Editing a minibinder against a WXG100 protein from Eubacteriales

The surface our binder covers is a long stretch of helices, rich in alanine, leucine, isoleucine, methionine and aromatic side chains, with polar residues scattered among them. It belongs to a Eubacteriales member of the WXG100 family, the proteins of about 100 residues with a WXG motif.

Here is the target: MAGCRIVNAGMLSAVQAIADISKQYKAAGEAFIRDFNNAINEMEGATKDALKNFVDTDVYKFVVEDLPAAIDGMSQLLEANRENFEKVDEQIAQSISGG

And here is our starting minibinder, 94 residues long: MLLKLVKYLYLVVPSKKDNYIDVAAKYAKGIDFKKLKKIISKYMNFFLDGIEVVYDLLDEFSDETESIDVSDLVKFIAKMDGVSVDEVYDFLNN

Predicted structure:
Amino acid sequence: MAGCRIVNAGMLSAVQAIADISKQYKAAGEAFIRDFNNAINEMEGATKDALKNFVDTDVYKFVVEDLPAAIDGMSQLLEANRENFEKVDEQIAQSISGG
Amino acid sequence: MLLKLVKYLYLVVPSKKDNYIDVAAKYAKGIDFKKLKKIISKYMNFFLDGIEVVYDLLDEFSDETESIDVSDLVKFIAKMDGVSVDEVYDFLNN
């Protein structure tokens, strides 16, 4: 149990870093959609319209919504474990004290 | 690492198993596939690098977070695309 305060601080820092990566993924996803649409903007016809629709719906959902949400979910799971780690540590200390 | 994220994209959007650029190629002349591939490569490399950082951060605290492991995320990914957990691990580790 030595270093529990240092480990807890490190876990909180990791939670924040993963959450920041999720925000970066959302911004990068939006930039990807923009850059892709700009690259096909000079095309004309039904094939452009179909590709744009695929990019604006299915690809958008994945890179702007689903992937960032999965990364944020990992941050939330690590935070839940950090909170549980604190509770278990307090429970062990209480048990030693006759608690 | 680019191929890993492109394969993951195919797994998450199963109705679009072909690369969406390849689908467009069947129906359009004049599309600049080199430009589109460069854009895809740029962003897929960014996404792959970030996933590895997240794995490293979670692995750093794997002893302290015994109740949290990558299997829950892996199960989530497997469920979204209808593939096995082993396939997701192979994708993420190769």
């Amino acid at each position: 149990m030595a270093g529990c305060r240092i480990v807890n601080a490190g876990m909180l820092s990791a939670v924040q870093a993963i959450a920041d990566i999720s925000k970066q993924y959302k911004a990068a996803g939006e930039a990807f959609i923009r850059d892709f649409n700009n690259a096909i903007n000079e095309m004309e016809g039904a094939t452009k319209d179909a590709l744009k629709n695929f990019v604006d719906t299915d690809v958008y959902k994945f890179v702007v919504e689903d992937l960032p949400a999965a990364i944020d979910g990992m941050s939330q799971l690590l935070e839940a474990n950090r909170e549980n780690f604190e509770k278990v540590d307090e429970q062990i200390a209480q048990s030693i004290s006759g608690g | 690492m680019l191929l890993k994220l492109v394969k993951y994209l195919y797994l998450v959007v199963p109705s679009k198993k072909d690369n969406y650029i390849d689908v467009a190629a069947k129906y359009a002349k004049g599309i600049d596939f080199k430009k589109l591939k460069k854009i895809i490569s740029k962003y897929m490399n960014f996404f792959l690098d970030g996933i590895e950082v997240v794995y490293d951060l979670l692995d750093e605290f794997s002893d302290e977070t015994e109740s949290i492991d990558v299997s829950d995320l892996v199960k989530f990914i497997a469920k979204m695309d209808g593939v096995s957990v082993d396939e997701v691990y192979d994708f993420l580790n190769n």

All the structures and outcomes we discuss are computed predictions, and none comes from an experiment. Each design edits the best binder so far, which we call the parent sequence, and is compared with it.

Design 1. We begin with Ile68→Lys, which comes out behind in the prediction. Ile68 sits in a binder loop, against target Leu77, Leu78 and Asn81. With lysine there, the binder cannot be placed reliably, plausibly because a charge is a poor partner for those leucines.

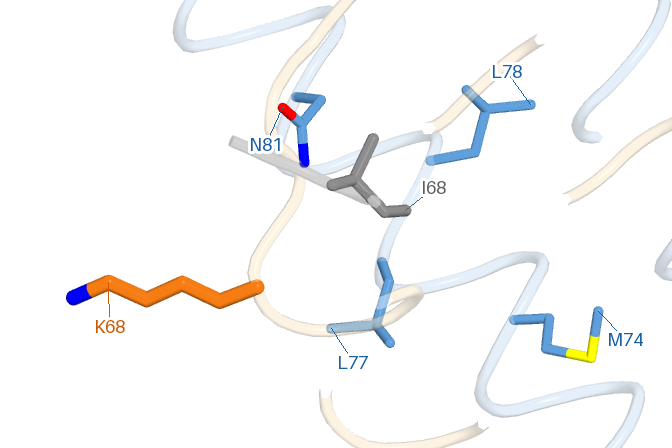
Ile68→Lys overlaid on the parent pose near target Met74, Leu77, Leu78 and Asn81, with the old side chain gray, the new one orange and target residues blue. Dashes in these pictures mark polar contacts in a single prediction; the text follows the consensus of the predictions, so the two can differ.

Design 2. Ile68→Gln is also predicted to diminish binding. Glutamine is uncharged, yet the pose again becomes uncertain. This suggests that the patch around target Leu77 and Leu78 prefers a hydrophobic partner to a polar one.

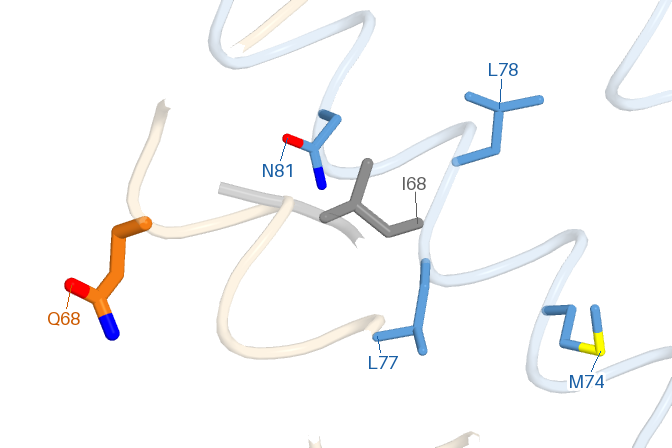
Ile68→Gln overlaid on the parent pose, beside target Met74, Leu77, Leu78 and Asn81.

Design 3. For Ala28→Trp/Tyr43→Lys, the predicted effect is negative. The binder's loop alanine touches target Thr47, while Tyr43, on its second helix, lies across target Ala28, Ala31 and Phe32 and hydrogen-bonds to Asp35. No dependable pose emerges, and either the added bulk or the lost ring could be responsible.

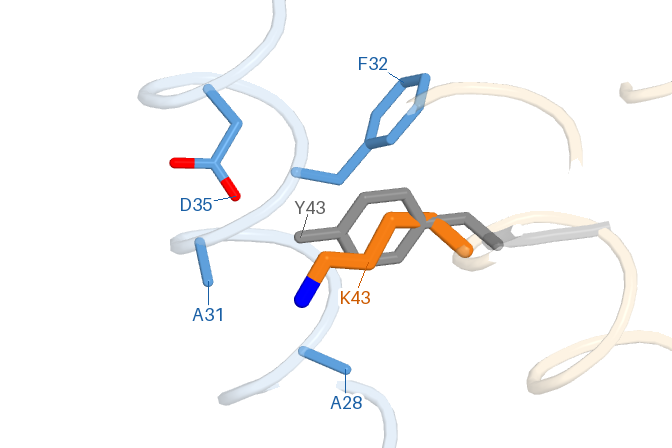
Tyr43→Lys with target Ala28, Ala31, Phe32 and Asp35.

Design 4. Tyr8→Arg/Leu57→Glu comes out behind in the prediction. Tyr8, on the binder's first helix, meets target Phe62, and Leu57, on its second, meets target Ala14 and Ile18. Both edits bring charge to nonpolar contacts, but with no trustworthy pose we cannot tell which matters.

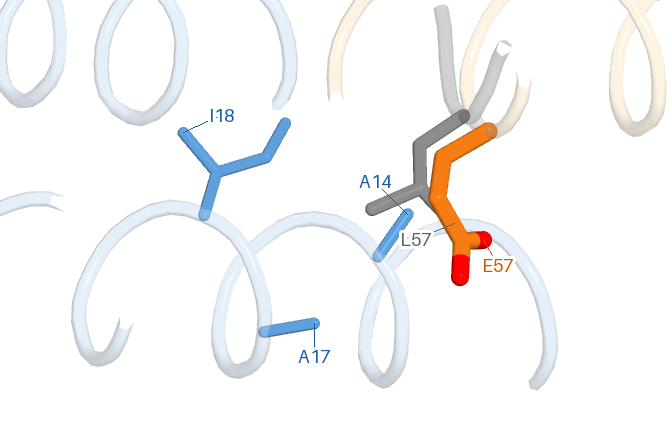
Leu57→Glu with target Ala14, Ala17 and Ile18.

Design 5. Combining Tyr43→Lys/Ile68→Gln is predicted to diminish binding. We give up the ring beside target Phe32 and the isoleucine beside target Leu77 and Leu78, and the binder's placement is unresolved. Since Gln68 is unfavorable alone, we learn little about Lys43.

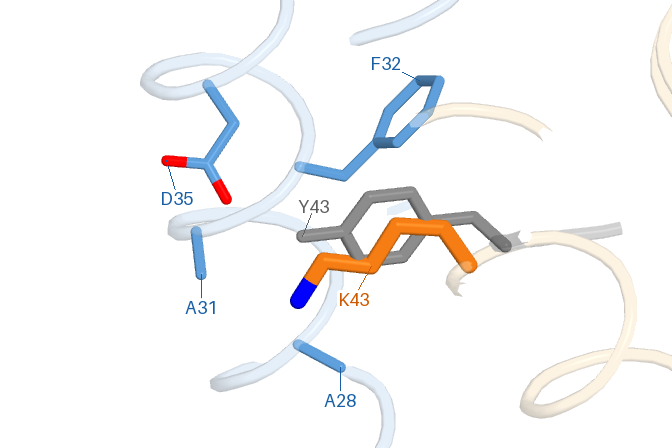
Tyr43→Lys beside target Ala28, Ala31, Phe32 and Asp35.

Design 6. With Leu57→Met, the predicted effect is negative. Methionine keeps a hydrophobic side chain where leucine meets target Ala14 and Ile18, yet no reliable complex results. The contacts do not explain this.

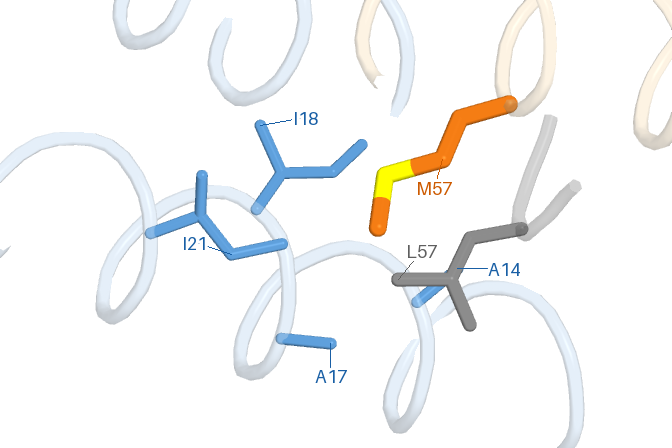
Leu57→Met with target Ala14, Ala17, Ile18 and Ile21.

Design 7. Gly50→Trp/Phe61→Ile comes out behind in the prediction. On the binder's second helix, Gly50 just grazes target Ile21 and Tyr25, while Phe61 covers target Val7, Gly10, Met11 and Ala14. The new pose is uncertain. Tryptophan may crowd the interface, or isoleucine may cover that shallow patch less well than a flat ring.

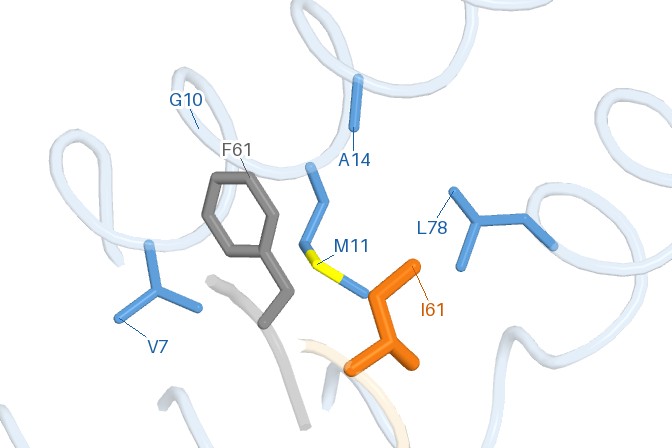
Phe61→Ile with target Val7, Gly10, Met11, Ala14 and Leu78.

Design 8. Asp22→Tyr/Leu57→Lys comes out ahead in the prediction. Position 22, on the binder's first helix, has no lasting contact with the target before or after. Lys57 rests against target Ala14 and Ile18 just as leucine does, presumably through its hydrocarbon stem. The contacts offer no clear reason for the gain, and both edits pass into the parent sequence.

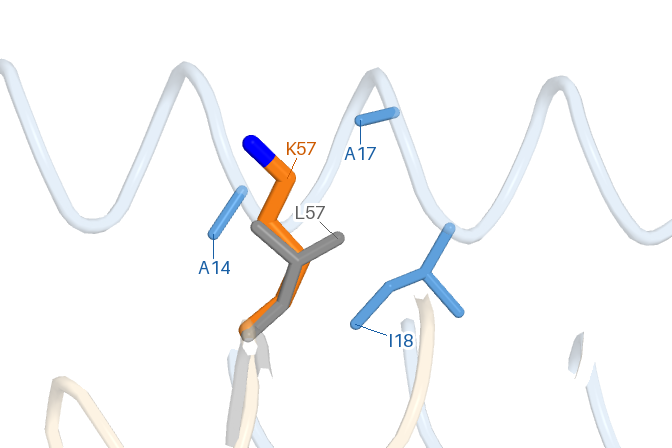
Leu57→Lys with target Ala14, Ala17 and Ile18.

Design 9. Thr65→Ile is predicted to boost binding greatly. Threonine, near the end of the binder's second helix, lies against target Met11 and Asn81, whereas isoleucine only brushes target Leu78 and Asn81. But the whole pose shifts, bringing binder Leu2, Val6 and Leu9 onto target Met74, while binder Ile31, Phe46 and Lys57 leave target Met43, Gln24 and Ala14, respectively. The benefit may therefore come from the new hydrophobic cluster more than from the isoleucine's own contacts. This design becomes the parent sequence.

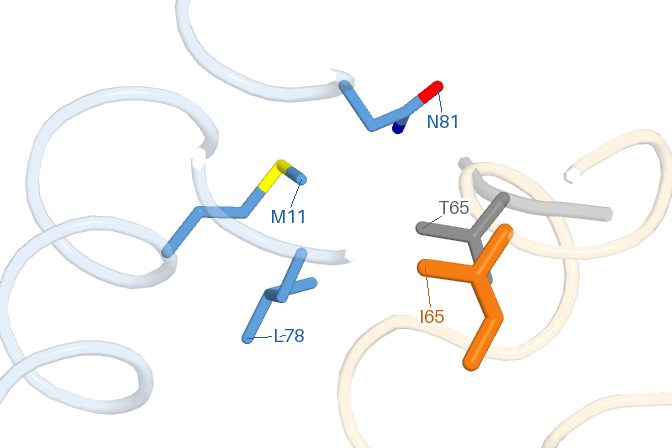
Thr65→Ile with target Met11, Leu78 and Asn81.

Design 10. For Ile40→Met/Ile51→Val, the predicted effect is strongly negative. Both second-helix positions keep their partners: Met40 meets target Phe32 and Phe36, and Val51 retains its packing and backbone hydrogen bond with target Tyr25. Among the changes elsewhere, binder Lys35 loses its salt bridge to target Glu42. That may contribute, but the local contacts do not account for so large a drop.

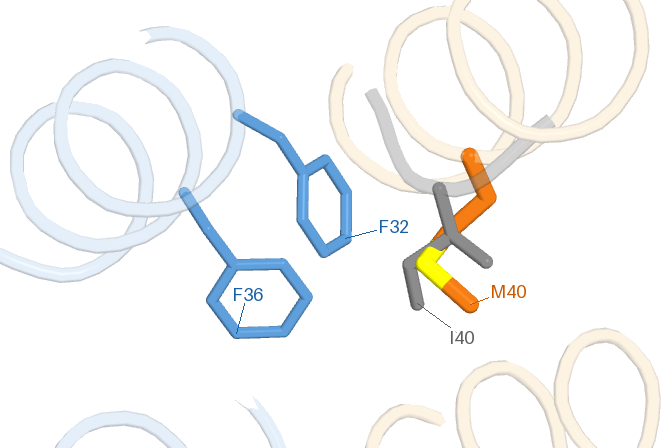
Ile40→Met with target Phe32 and Phe36.

Design 11. Leu2→Met comes out far behind in the prediction. This first-helix residue keeps target Met74 and even adds Leu77. Farther along, however, binder Tyr20, Tyr27 and Asp32 lose target Phe32, Leu51 and Met43, respectively. Those losses may outweigh the contacts gained.

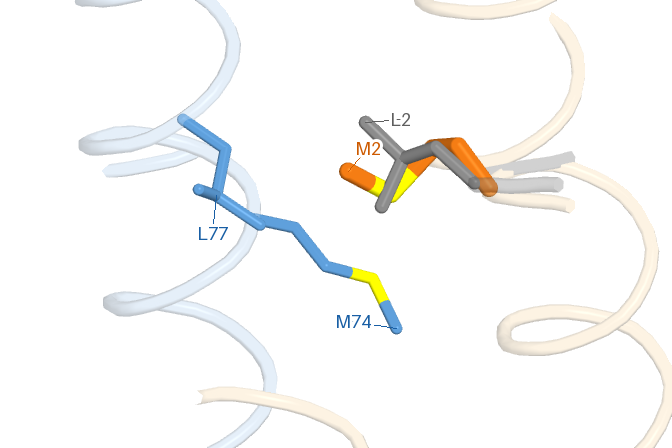
Leu2→Met with target Met74 and Leu77.

Design 12. The reversion Lys57→Leu comes out about level in the prediction. Either side chain lies against target Ala17 and Ile18, so the charge seems dispensable. This hints that binder Tyr22 matters in design 8, although the pose has since moved. The parent sequence keeps lysine.

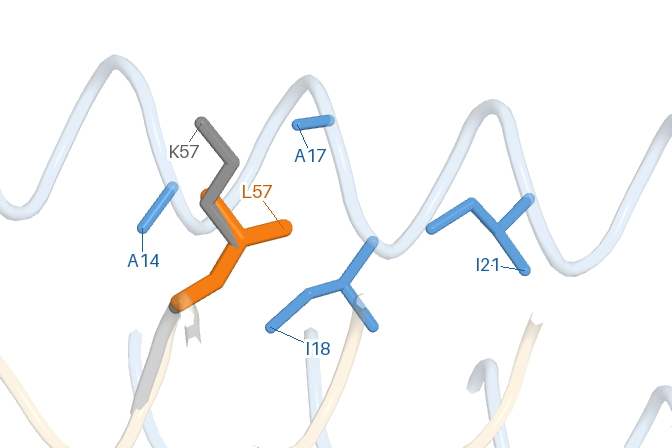
Lys57→Leu with target Ala14, Ala17, Ile18 and Ile21.

Design 13. Ala28→Ser/Phe61→Leu is predicted to diminish binding sharply. In the parent sequence, the alanine touches target Met43 and the phenylalanine covers target Val7, Gly10 and Met11. The variant has no convincing pose. Both designs that remove this ring fare poorly, which suggests it is useful, though each carries another edit.

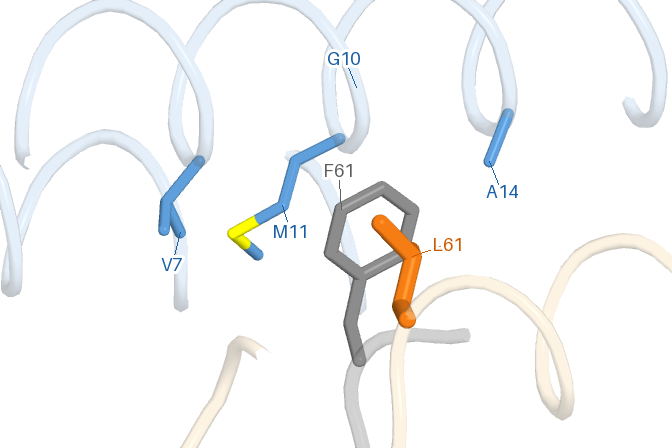
Phe61→Leu with target Val7, Gly10, Met11 and Ala14.

Design 14. With Lys42→Arg/Phe76→Val, the predicted effect is roughly neutral. On the binder's second helix, arginine turns a glancing contact with target Asp35 into a salt bridge. On its third, valine keeps target Ala70 but loses Asp66 and Ala69. The edits might cancel, or both might matter little, and neither is kept.

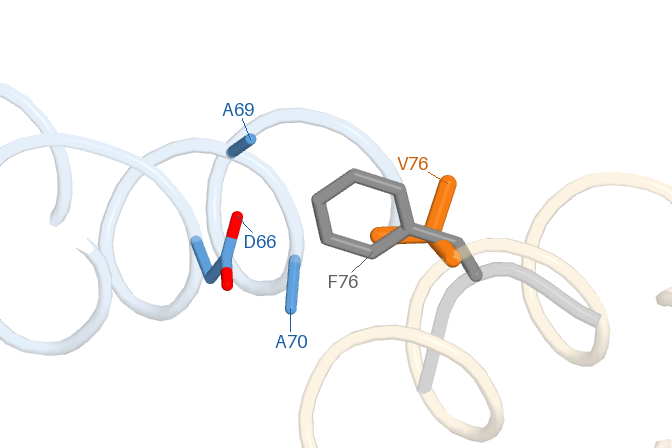
Phe76→Val with target Asp66, Ala69 and Ala70.

Design 15. Leu36→Ala/Ile40→Glu comes out behind in the prediction. On the binder's second helix, Ala36 still touches target Phe36, while Glu40 loses that ring and keeps only target Phe32. Less hydrophobic bulk and a charge beside aromatic rings are both plausible costs.

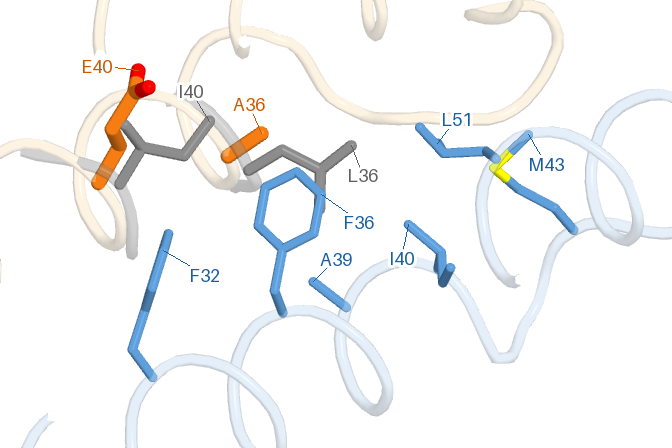
Leu36→Ala/Ile40→Glu with target Phe32, Phe36, Ala39, Ile40, Met43 and Leu51.

Design 16. Phe76→Val alone leaves predicted binding essentially unchanged. Valine again keeps only target Ala70, while binder Leu73 and Met80 pick up target Ala70 and Leu67, perhaps compensating. The salt bridge in design 14 thus seems to add little, and the parent sequence stands.

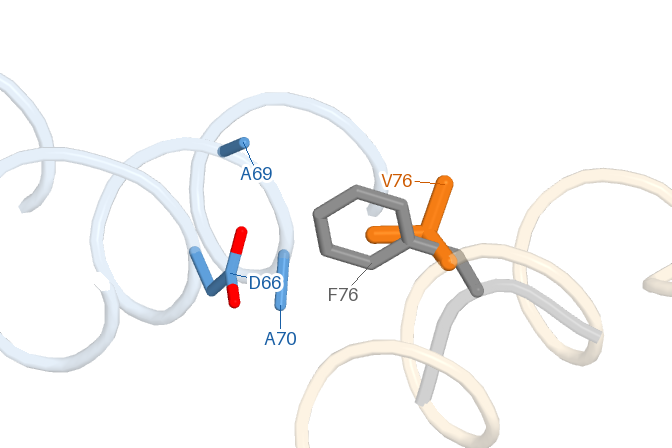
Phe76→Val beside target Asp66, Ala69 and Ala70.

Design 17. Val54→Ala comes out about even in the prediction. Valine, on the binder's second helix, nestles among target Ile18, Ile21 and Ile71, whereas alanine only skims the first two. That bulk appears unnecessary, but with no gain we keep valine.

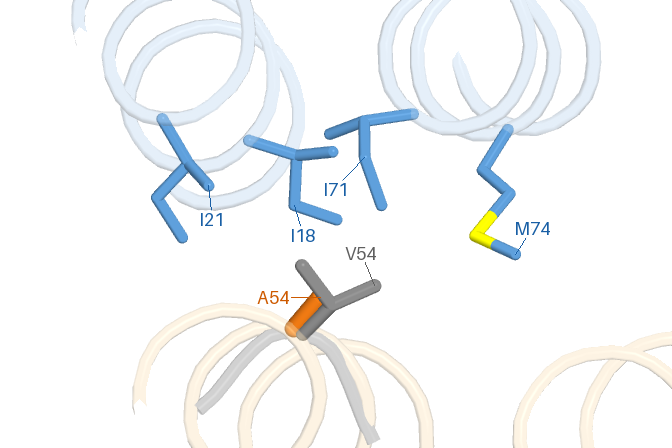
Val54→Ala with target Ile18, Ile21, Ile71 and Met74.

Design 18. For Ala24→Asp, the predicted effect is strongly negative. This first-helix alanine lightly touches target Leu51, and aspartate finds no stable partner. The pose shifts, and binder Leu2, Val6 and Leu9 all leave target Met74. A likely reading is that the binder moves to avoid burying a carboxylate against a hydrophobic surface.

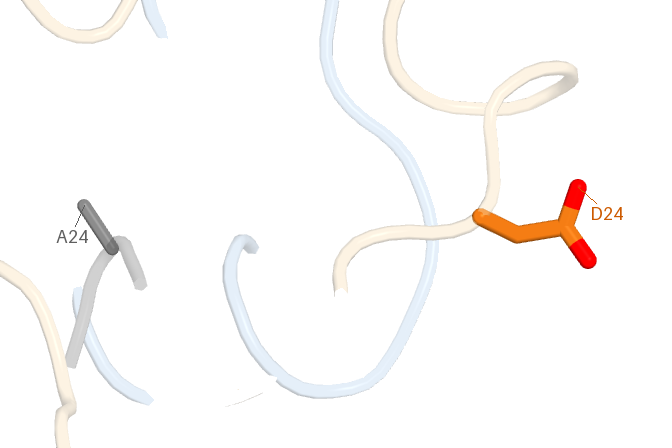
Ala24→Asp, with the old binder overlaid on the new pose and no target residue near enough to draw.

Design 19. Leu9→Glu/Tyr27→Leu is predicted to diminish binding greatly. On the binder's first helix, position 9 loses target Met74, and position 27 trades packing against target Thr47, Ala50 and Leu51 for a faint touch on Thr47. The pose moves, taking binder Leu2 and Val6 off target Met74 too. The new charge, the missing ring or both could be the cause.

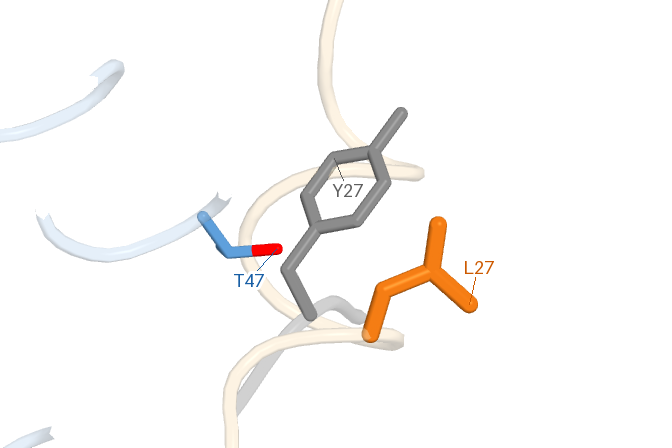
Tyr27→Leu near target Thr47, with the old binder overlaid on the new pose.

Our best overall is design 9, carrying Asp22→Tyr/Leu57→Lys/Thr65→Ile. It comes out far ahead of the start in the prediction, with a confidently modelled interface.

Here is its sequence: MLLKLVKYLYLVVPSKKDNYIYVAAKYAKGIDFKKLKKIISKYMNFFLDGIEVVYDKLDEFSDEIESIDVSDLVKFIAKMDGVSVDEVYDFLNN

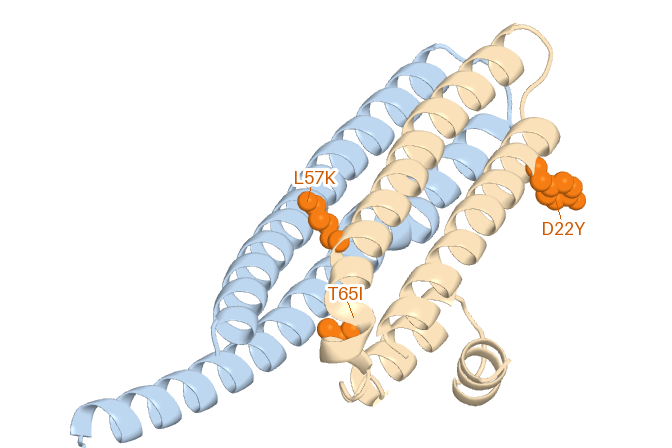
The whole final complex, with the target pale blue, the binder pale orange and side chains that differ from the start as orange spheres.

So what does this target want? The predictions favor a long hydrophobic face. On the binder's first helix, that means aliphatic Leu2, Val6 and Leu9 around target Met74, an arrangement that appears with Ile65, along with a small, uncharged residue at 24 and Tyr27 near target Leu51.

On the second helix, the favored design sets Leu36 and Ile40 against the target's Phe32 and Phe36 patch, Tyr43 beside target Asp35, and the Phe61 ring over target Gly10 and Met11, though the evidence for these comes from paired edits. Binder Phe47 and Ile51 hold target Tyr25, and loop position 68 favors isoleucine beside target Leu77. Binder positions 54 and 76 tolerate smaller hydrophobic residues, and 57 accepts leucine or lysine.

The predictions disfavor polar residues at binder position 68, aspartate at 24 and, less certainly, glutamate at 9 or 40. Even methionine for leucine fares poorly at 2 and 57, so judge each edit by what happens across the whole modelled interface.